Replacements in a minibinder against a bacterial methyltransferase

The target is bacterial malonyl-[acyl-carrier protein] O-methyltransferase.

Target sequence: MDLLNPPRLDKSSIKKSFERAAKSYDHAAILEEEVLNRLLDRLQYIRLQPATVIDIGCGTGKALNSLQKTYPKSKIVSLDLAYSMLRQARSRYGLLRKKRIVNADMESMPFADDSFDLLFSNLALQWVDDLSGTFREFTRIGRSGSLLMFTTFGPDTLKELRESWLEIDRNPHVHQFIDMHDIGDAMMVAGFSQPVVDAETIRLEYPEFRQIFEDLKNTGAGNAEKNRSKGLMTPAKLRRLEQSYRQLGYKGDKFIASYEVVYGHAWLP

Starting binder, the first parent: MADWELEIRYEVEGDTARLEITDTDREVRVVVVMENLNNEPKRRAARELAAEIVDALEAFFDELGERR

The predicted pose of the binder on its target:
Amino acid sequence: MDLLNPPRLDKSSIKKSFERAAKSYDHAAILEEEVLNRLLDRLQYIRLQPATVIDIGCGTGKALNSLQKTYPKSKIVSLDLAYSMLRQARSRYGLLRKKRIVNADMESMPFADDSFDLLFSNLALQWVDDLSGTFREFTRIGRSGSLLMFTTFGPDTLKELRESWLEIDRNPHVHQFIDMHDIGDAMMVAGFSQPVVDAETIRLEYPEFRQIFEDLKNTGAGNAEKNRSKGLMTPAKLRRLEQSYRQLGYKGDKFIASYEVVYGHAWLP
Amino acid sequence: MADWELEIRYEVEGDTARLEITDTDREVRVVVVMENLNNEPKRRAARELAAEIVDALEAFFDELGERR
Repeated sequence: MDLLNPPRLDKSSIKKSFERAAKSYDHAAILEEEVLNRLLDRLQYIRLQPATVIDIGCGTGKALNSLQKTYPKSKIVSLDLAYSMLRQARSRYGLLRKKRIVNADMESMPFADDSFDLLFSNLALQWVDDLSGTFREFTRIGRSGSLLMFTTFGPDTLKELRESWLEIDRNPHVHQFIDMHDIGDAMMVAGFSQPVVDAETIRLEYPEFRQIFEDLKNTGAGNAEKNRSKGLMTPAKLRRLEQSYRQLGYKGDKFIASYEVVYGHAWLP
Repeated sequence: MADWELEIRYEVEGDTARLEITDTDREVRVVVVMENLNNEPKRRAARELAAEIVDALEAFFDELGERR
């Protein structure tokens, strides 16, 4: 039994959110860039000379320069669900050679079996409907001996916001992130070997409560679950939420938002 | 030097997959619509066909670059 169950994500809403955010994405995504740099640092400790690399969920293409420098002879393919993100990413590719830009869902990718030596994905896996199916798609496109290298968010992400909402109503307002134990199990079931999964917490500080929501809106990382709250956020409800949040995540005149970052890698035998 | 950029859009909606391939430097556009993909073997075959079409176009653009 696959514990991921039937799809619970609204892929149309996810796509629309990222399409709207694409032009401002780089300015608002400081966390994503920091996590990317930490993932790239971890990659430096792994001996690999890939002929082909795919950046899965590439966003605006921030990883491209670093991947090109690390693997100057590699063909790099960039893939994202959001077409607008890829249009922004295209400006980063201008002088680079032999590039392929792919607008597709990572759960159903237009690649042949055994196409890639390195599968790289920064903060994108949290949006899939079927994690087990996604890892099987990764094993399909990965060559024997390939490396999967990724980050995603764990369940403690935005815990202050999630807990604050529980005092207001019982609707799901915050995305439900997959535990790293389940991620590791899904990798093993899909046929990856030697999975390494660990996590760290990064805390962001905001002078004003509304900046938490602006950051989520600008990155397109809002709640996309099909059972999500779709009601209007009234000024009164927002004030009640802020009051609740001050009891949970307010310190030193700053609002604190926690992000649990899961780092993972595994080999395809 | 055969520098090309292919933008590949592959969208699945219900039982239909649409592949669109564009080379912005040449303003070439190829669209393939694959319908009735109502089981996993058909969906897998569609992904494989999409990959073959992309590879063929890359080879074609490489050949054009060599003739310049």

All structures and binding effects here are model predictions, not experimental measurements.

The first variant replaces V with L at position 54 and D with E at position 55, in the binder's helix. V54 rests against target R100, and D55 forms a salt bridge with it. Computed against the parent, the pair is negative for binding. The model cannot place the variant reliably. Both replacements keep their chemistry but add length, so space near R100 may be limited. The parent stays.

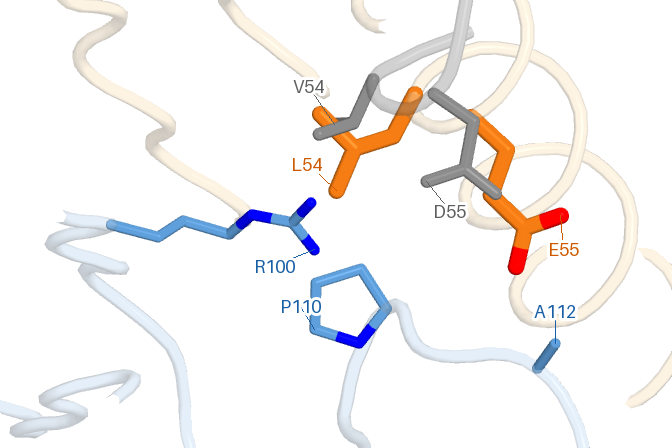
V to L at 54 and D to E at 55 by target R100, P110 and A112, with old side chains gray, new ones orange and target residues blue. Dashes in these pictures mark polar contacts in a single prediction; the text counts only contacts that most of the models share.

Next come D to N at position 3, Y to H at 10 and E to L at 58. Binder D3 pairs with target R97, and E58 with K75 and R100. Y10, in the first strand, touches target P110 and hydrogen-bonds through its backbone to N103. This variant shows a predicted loss in affinity and is dropped. Its placement is uncertain, but removing acids that face basic residues is a plausible cost.

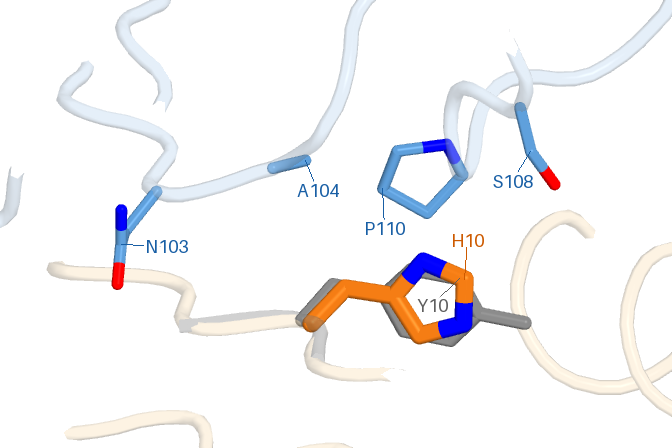
Y to H at 10, with target N103, A104, S108 and P110.

Two replacements fall in the first strand: L to V at position 6 and R to Q at 9. L6 bonds backbone to backbone with target I101. R9 lies against target Y83 and hydrogen-bonds to N103, close to the like charge of K15. Carrying both, the binder is predicted to be weaker than the parent, which stays. V6 keeps the backbone bond, while Q9 touches Y83 and N103 without the hydrogen bond. Binder E7 and V54 also lose packing. These losses may outweigh any relief from repulsion.

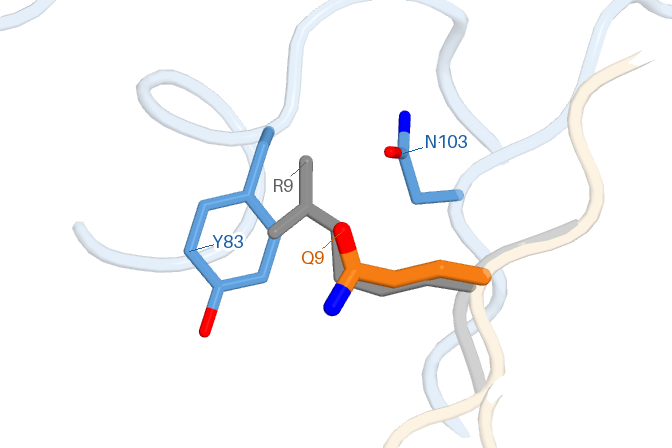
R to Q at 9, with target Y83 and N103.

The next variant has M to N at position 1, which only grazes target R97, and L to T at 6, the backbone partner of I101. When it is modeled, the complex is destabilized, and the parent is kept. N1 makes no lasting contact and T6 retains the backbone bond, so the contacts do not explain the result.

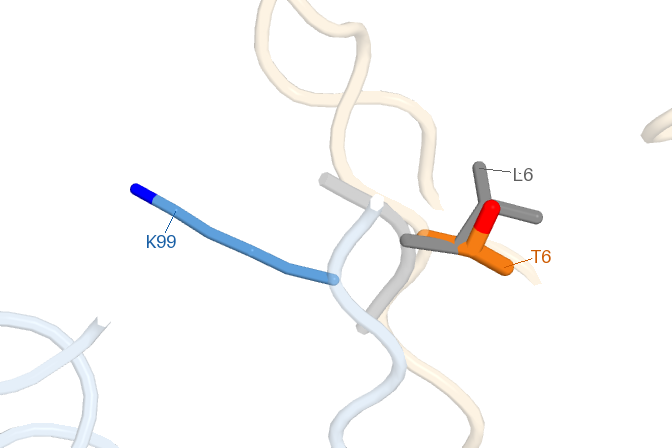
L to T at 6, with target K99.

M to L at position 1 and L to I at 6 are combined with R to Y at 47. Besides the M1 and L6 contacts with target R97 and I101, this affects the helix, where R47 touches target S108 and M109 and forms a salt bridge with E137, near R140. The computed effect is strongly negative for binding, and the variant is discarded. No dependable pose emerges. Tyrosine may fit poorly at 47, but another replacement of L6 is equally suspect.

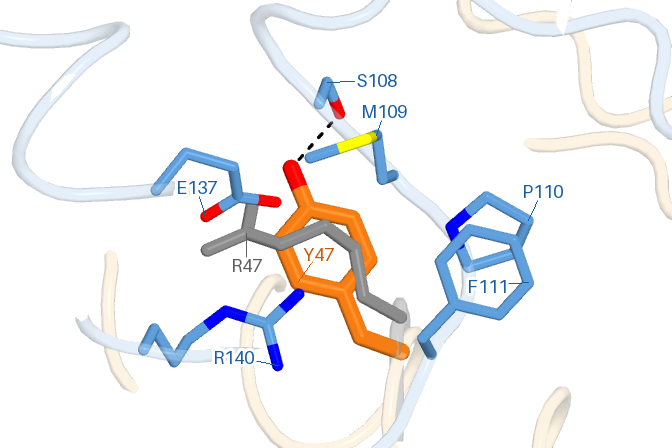
R to Y at 47, with target S108, M109, P110, F111, E137 and R140.

E to D at position 5, E to L at 11 and R to P at 47 each alter a salt-bridging residue, paired with target R90, K15 and E137 respectively. The variant shows essentially no change in predicted affinity, and the parent stays. D5 and L11 make only glancing contacts, P47 sits against target R140, and the backbone bond from L6 to I101 is lost. Binder Y10 gains contact with target S108, and E48 with A112. Either these compensate, or the three bridges contribute little.

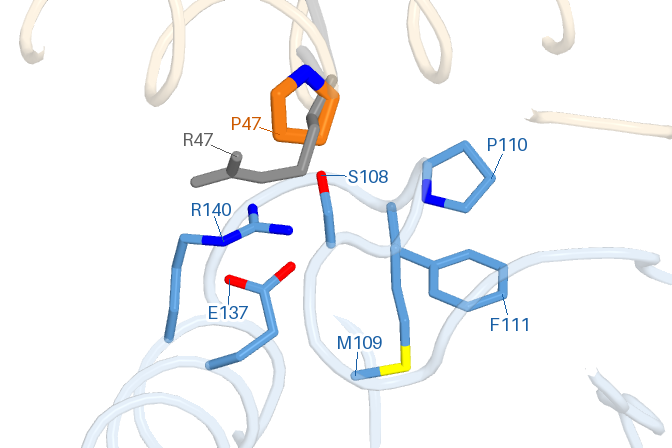
R to P at 47, with target S108, M109, P110, F111, E137 and R140.

R to D at position 47 is now joined by E to M at 58, changing the partners of target E137 and of K75 and R100. The binder is probably weaker than the parent in this prediction, and is not kept. The pose shifts: D47 hydrogen-bonds to target S108, M58 touches R100, and binder D62 takes over the bridges to K75 and R100. Binder I8 and R44 lose contacts, so the rearrangement may compensate only in part.

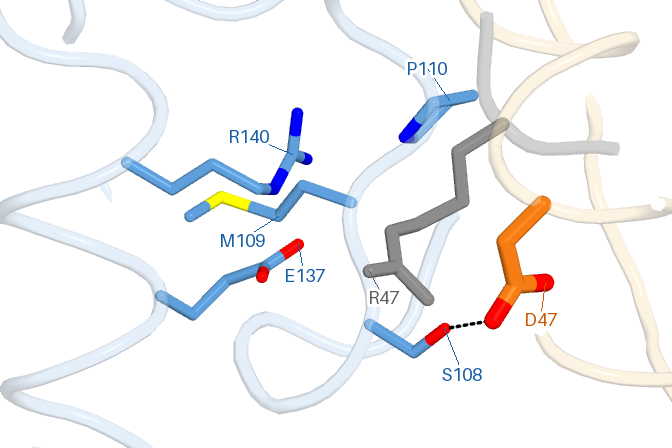
R to D at 47, with target S108, M109, P110, E137 and R140.

R to Y at position 47, the partner of target E137, returns with A to R at 51, whose methyl group sits against target F111 and A112. The modeled complex is destabilized, and the parent remains. The variant has no trustworthy placement. Two bulky residues may crowd the helix against this target loop, though neither is tested alone.

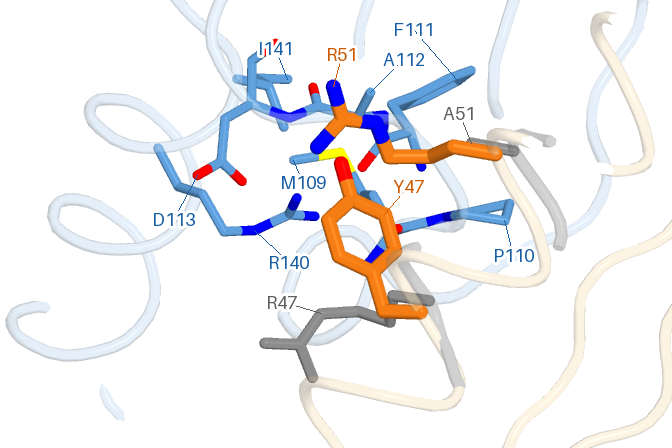
R to Y at 47 and A to R at 51, laid onto the parent's pose, with target M109 to D113, R140 and I141.

The following variant has D to S at position 3, D to F at 23 and R to E at 29. Only D3 has a steady target contact, its salt bridge with R97. The computed effect is positive for binding, and this becomes the parent. S3 still touches R97, while F23 and E29, in the second and third strands, make no lasting target contact. Binder W4 gains backbone hydrogen bonds to target R97 and K99 and settles against R100, although E5, I8 and V54 lose some packing. Longer backbone pairing may explain the gain, but no single replacement can be credited.

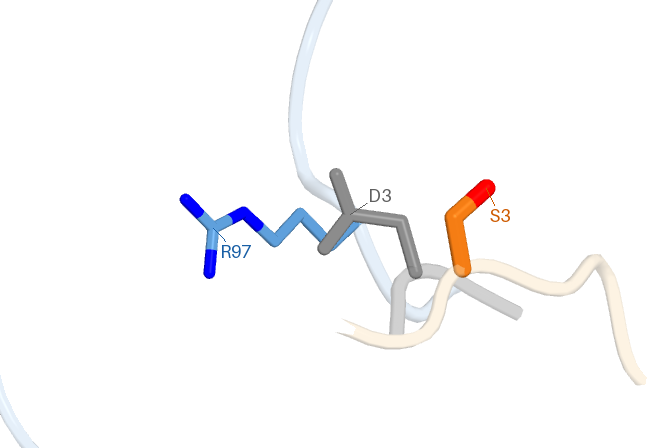
D to S at 3, with target R97.

N to D at position 36, in a loop, and E to R at 52, in the helix, change residues with no steady target contact. The variant shows a predicted gain in affinity and becomes the parent. The new residues do not engage the target either. Binder E5 and T24 lose polar contacts with target R90, and E48 no longer lies near the like charge of D113. Reduced repulsion might help, but the contacts give no clear reason.

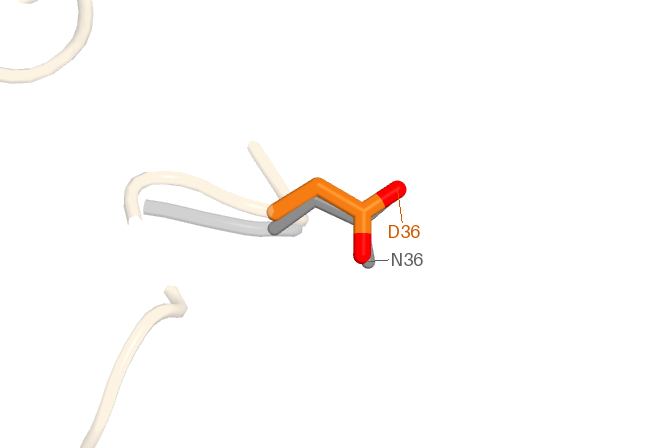
N to D at 36, with no target residue close enough to draw.

The first strand receives L to S at position 6, E to R at 7 and Y to I at 10. L6 now pairs with the backbone of target K99 and I101, E7 hydrogen-bonds to Y83 and bridges to R90, and Y10 contacts N103 and P110. Carrying these, the binder is predicted to be far weaker, so the parent stays. The backbone bonds survive and I10 touches A104 and P110, but R7 keeps only its packing against Y83. Reversing a charge beside R90 is a likely cost, and the smaller side chains at 6 and 10 may add to it.

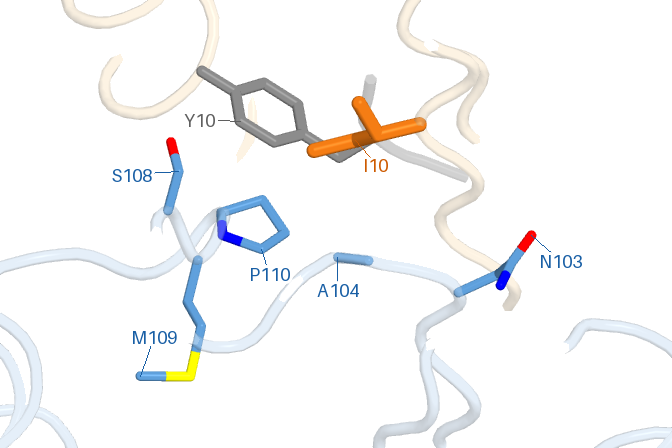
Y to I at 10, with target N103, A104, S108, M109 and P110.

Next are W to D at position 4 and D to Q at 62. W4 lies against target K98 and R100 and bonds to the K99 backbone, while D62 forms a salt bridge with K98. The modeled complex is strongly destabilized, and the variant is dropped. D4 only brushes K99, and Q62 has no steady contact. Even on this basic stretch, a small acid seems a poor substitute for a broad ring lying along lysine and arginine side chains, though the lost bridge may also matter.

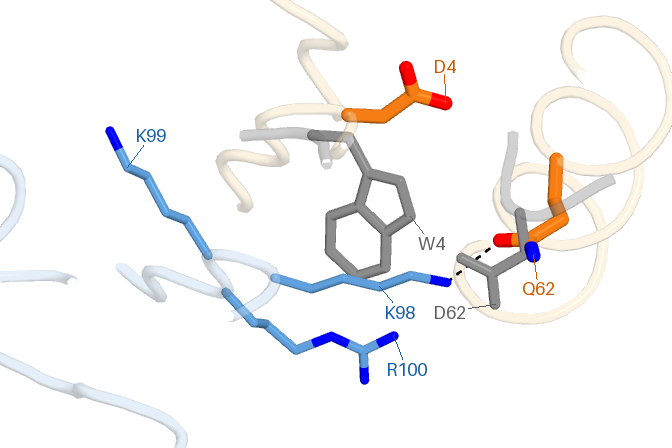
W to D at 4 and D to Q at 62, with target K98, K99 and R100.

R to E at position 26 and E to D at 27 alter a binder loop with no lasting target contact. The computed effect is strongly positive for binding, and the variant becomes the parent. The loop still makes no steady contact, but binder E5 regains its bridge to target R90 and L6 now rests against R100, while R9 and A51 lose some packing. The added negative charge may suit this basic surface, or the loop may position the first strand better.

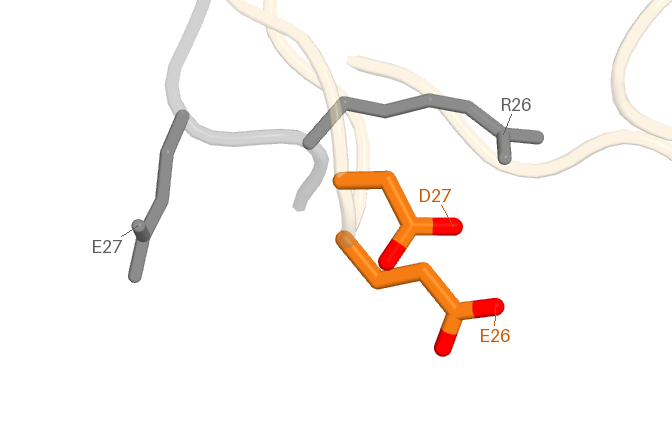
R to E at 26 and E to D at 27, with the old binder laid onto the new pose and no target residue close enough to draw.

L to E at position 6 is paired with D to Q at 62. L6 touches target R100 and bonds to the backbone of K99 and I101, and D62 bridges to K98. The variant shows a large predicted loss in affinity, and the parent stays. E6 gains a salt bridge with R100 but loses the K99 bond, Q62 loses K98, and binder W4 loses its hold on K98 to R100. The new charge pair apparently cannot make up for loosening this end of the strand.

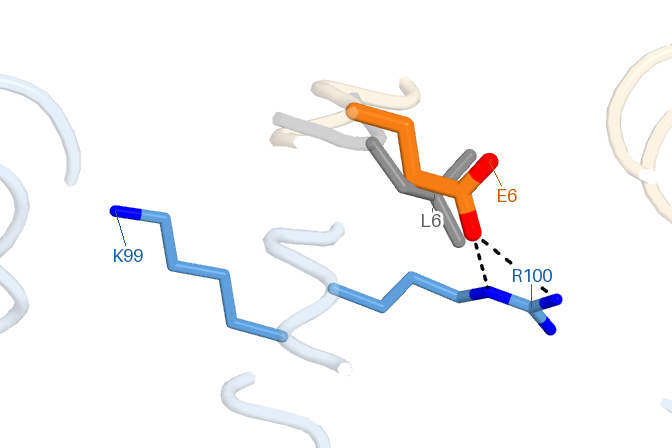
L to E at 6, with target K99 and R100.

W to Y at position 4 comes with E to D at 48 and E to L at 58. W4 covers target K98 and R100, E48 grazes A112, and E58 bridges to K75 and R100. The binder is predicted to be far weaker than the parent and is not kept. The pose shifts. Y4 retains only the K99 backbone bond, D48 has no steady contact, and L58 touches R100 without either bridge. Binder L6, I8 and Y10 also lose packing. The smaller ring and the missing charge are both plausible causes.

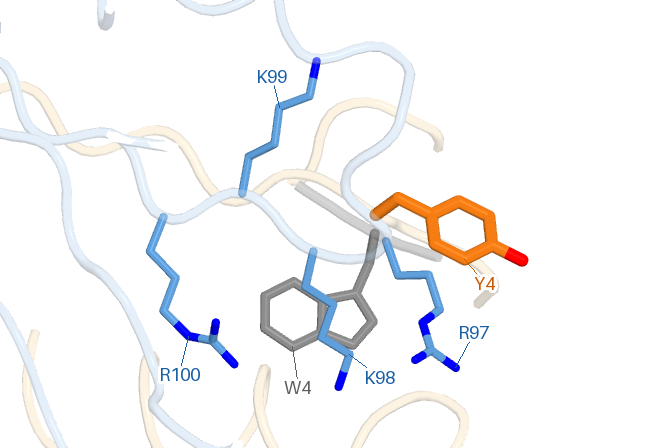
W to Y at 4, with target R97, K98, K99 and R100.

The best design carries S3, F23, E26, D27, E29, D36 and R52. It is predicted to bind far better than the start, with a confidently modeled interface.

Final sequence: MASWELEIRYEVEGDTARLEITFTDEDVEVVVVMEDLNNEPKRRAARELAARIVDALEAFFDELGERR

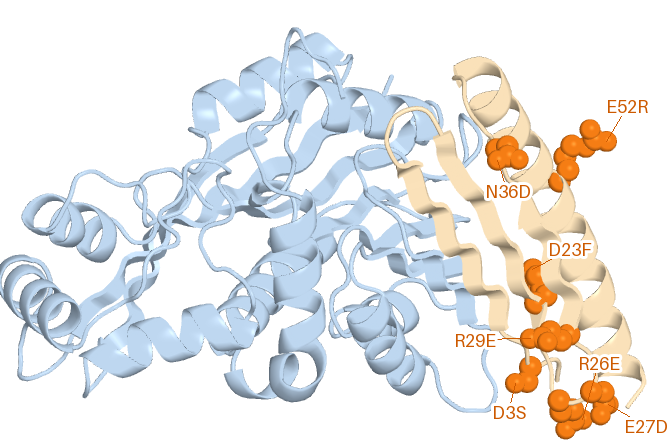
The final complex, with the target pale blue, the binder pale orange and side chains that differ from the start as orange spheres.

The predictions favor a binder whose residues 4 to 10 pair with the target backbone at K99, I101 and N103. They favor a large aromatic at 4 and leucine at 6 against target R100, with hydrophobic I8, Y10 and L19 around target P110. Acids at 5 and 7 face target R90, and R9 reaches Y83 and N103. In the helix, acids are favored at 58, for target K75 and R100, and at 62, for K98. R47 lies against target P110, F111 and R140, though one variant tolerates proline there.

The predictions argue against replacing W4 or L6, removing the charge at 58 or 62, putting a base at 7, or enlarging residues 51, 54 and 55. Each warning rests on combined replacements. The predicted gains all leave the main contact residues intact and come from the edge of the interface or outside it.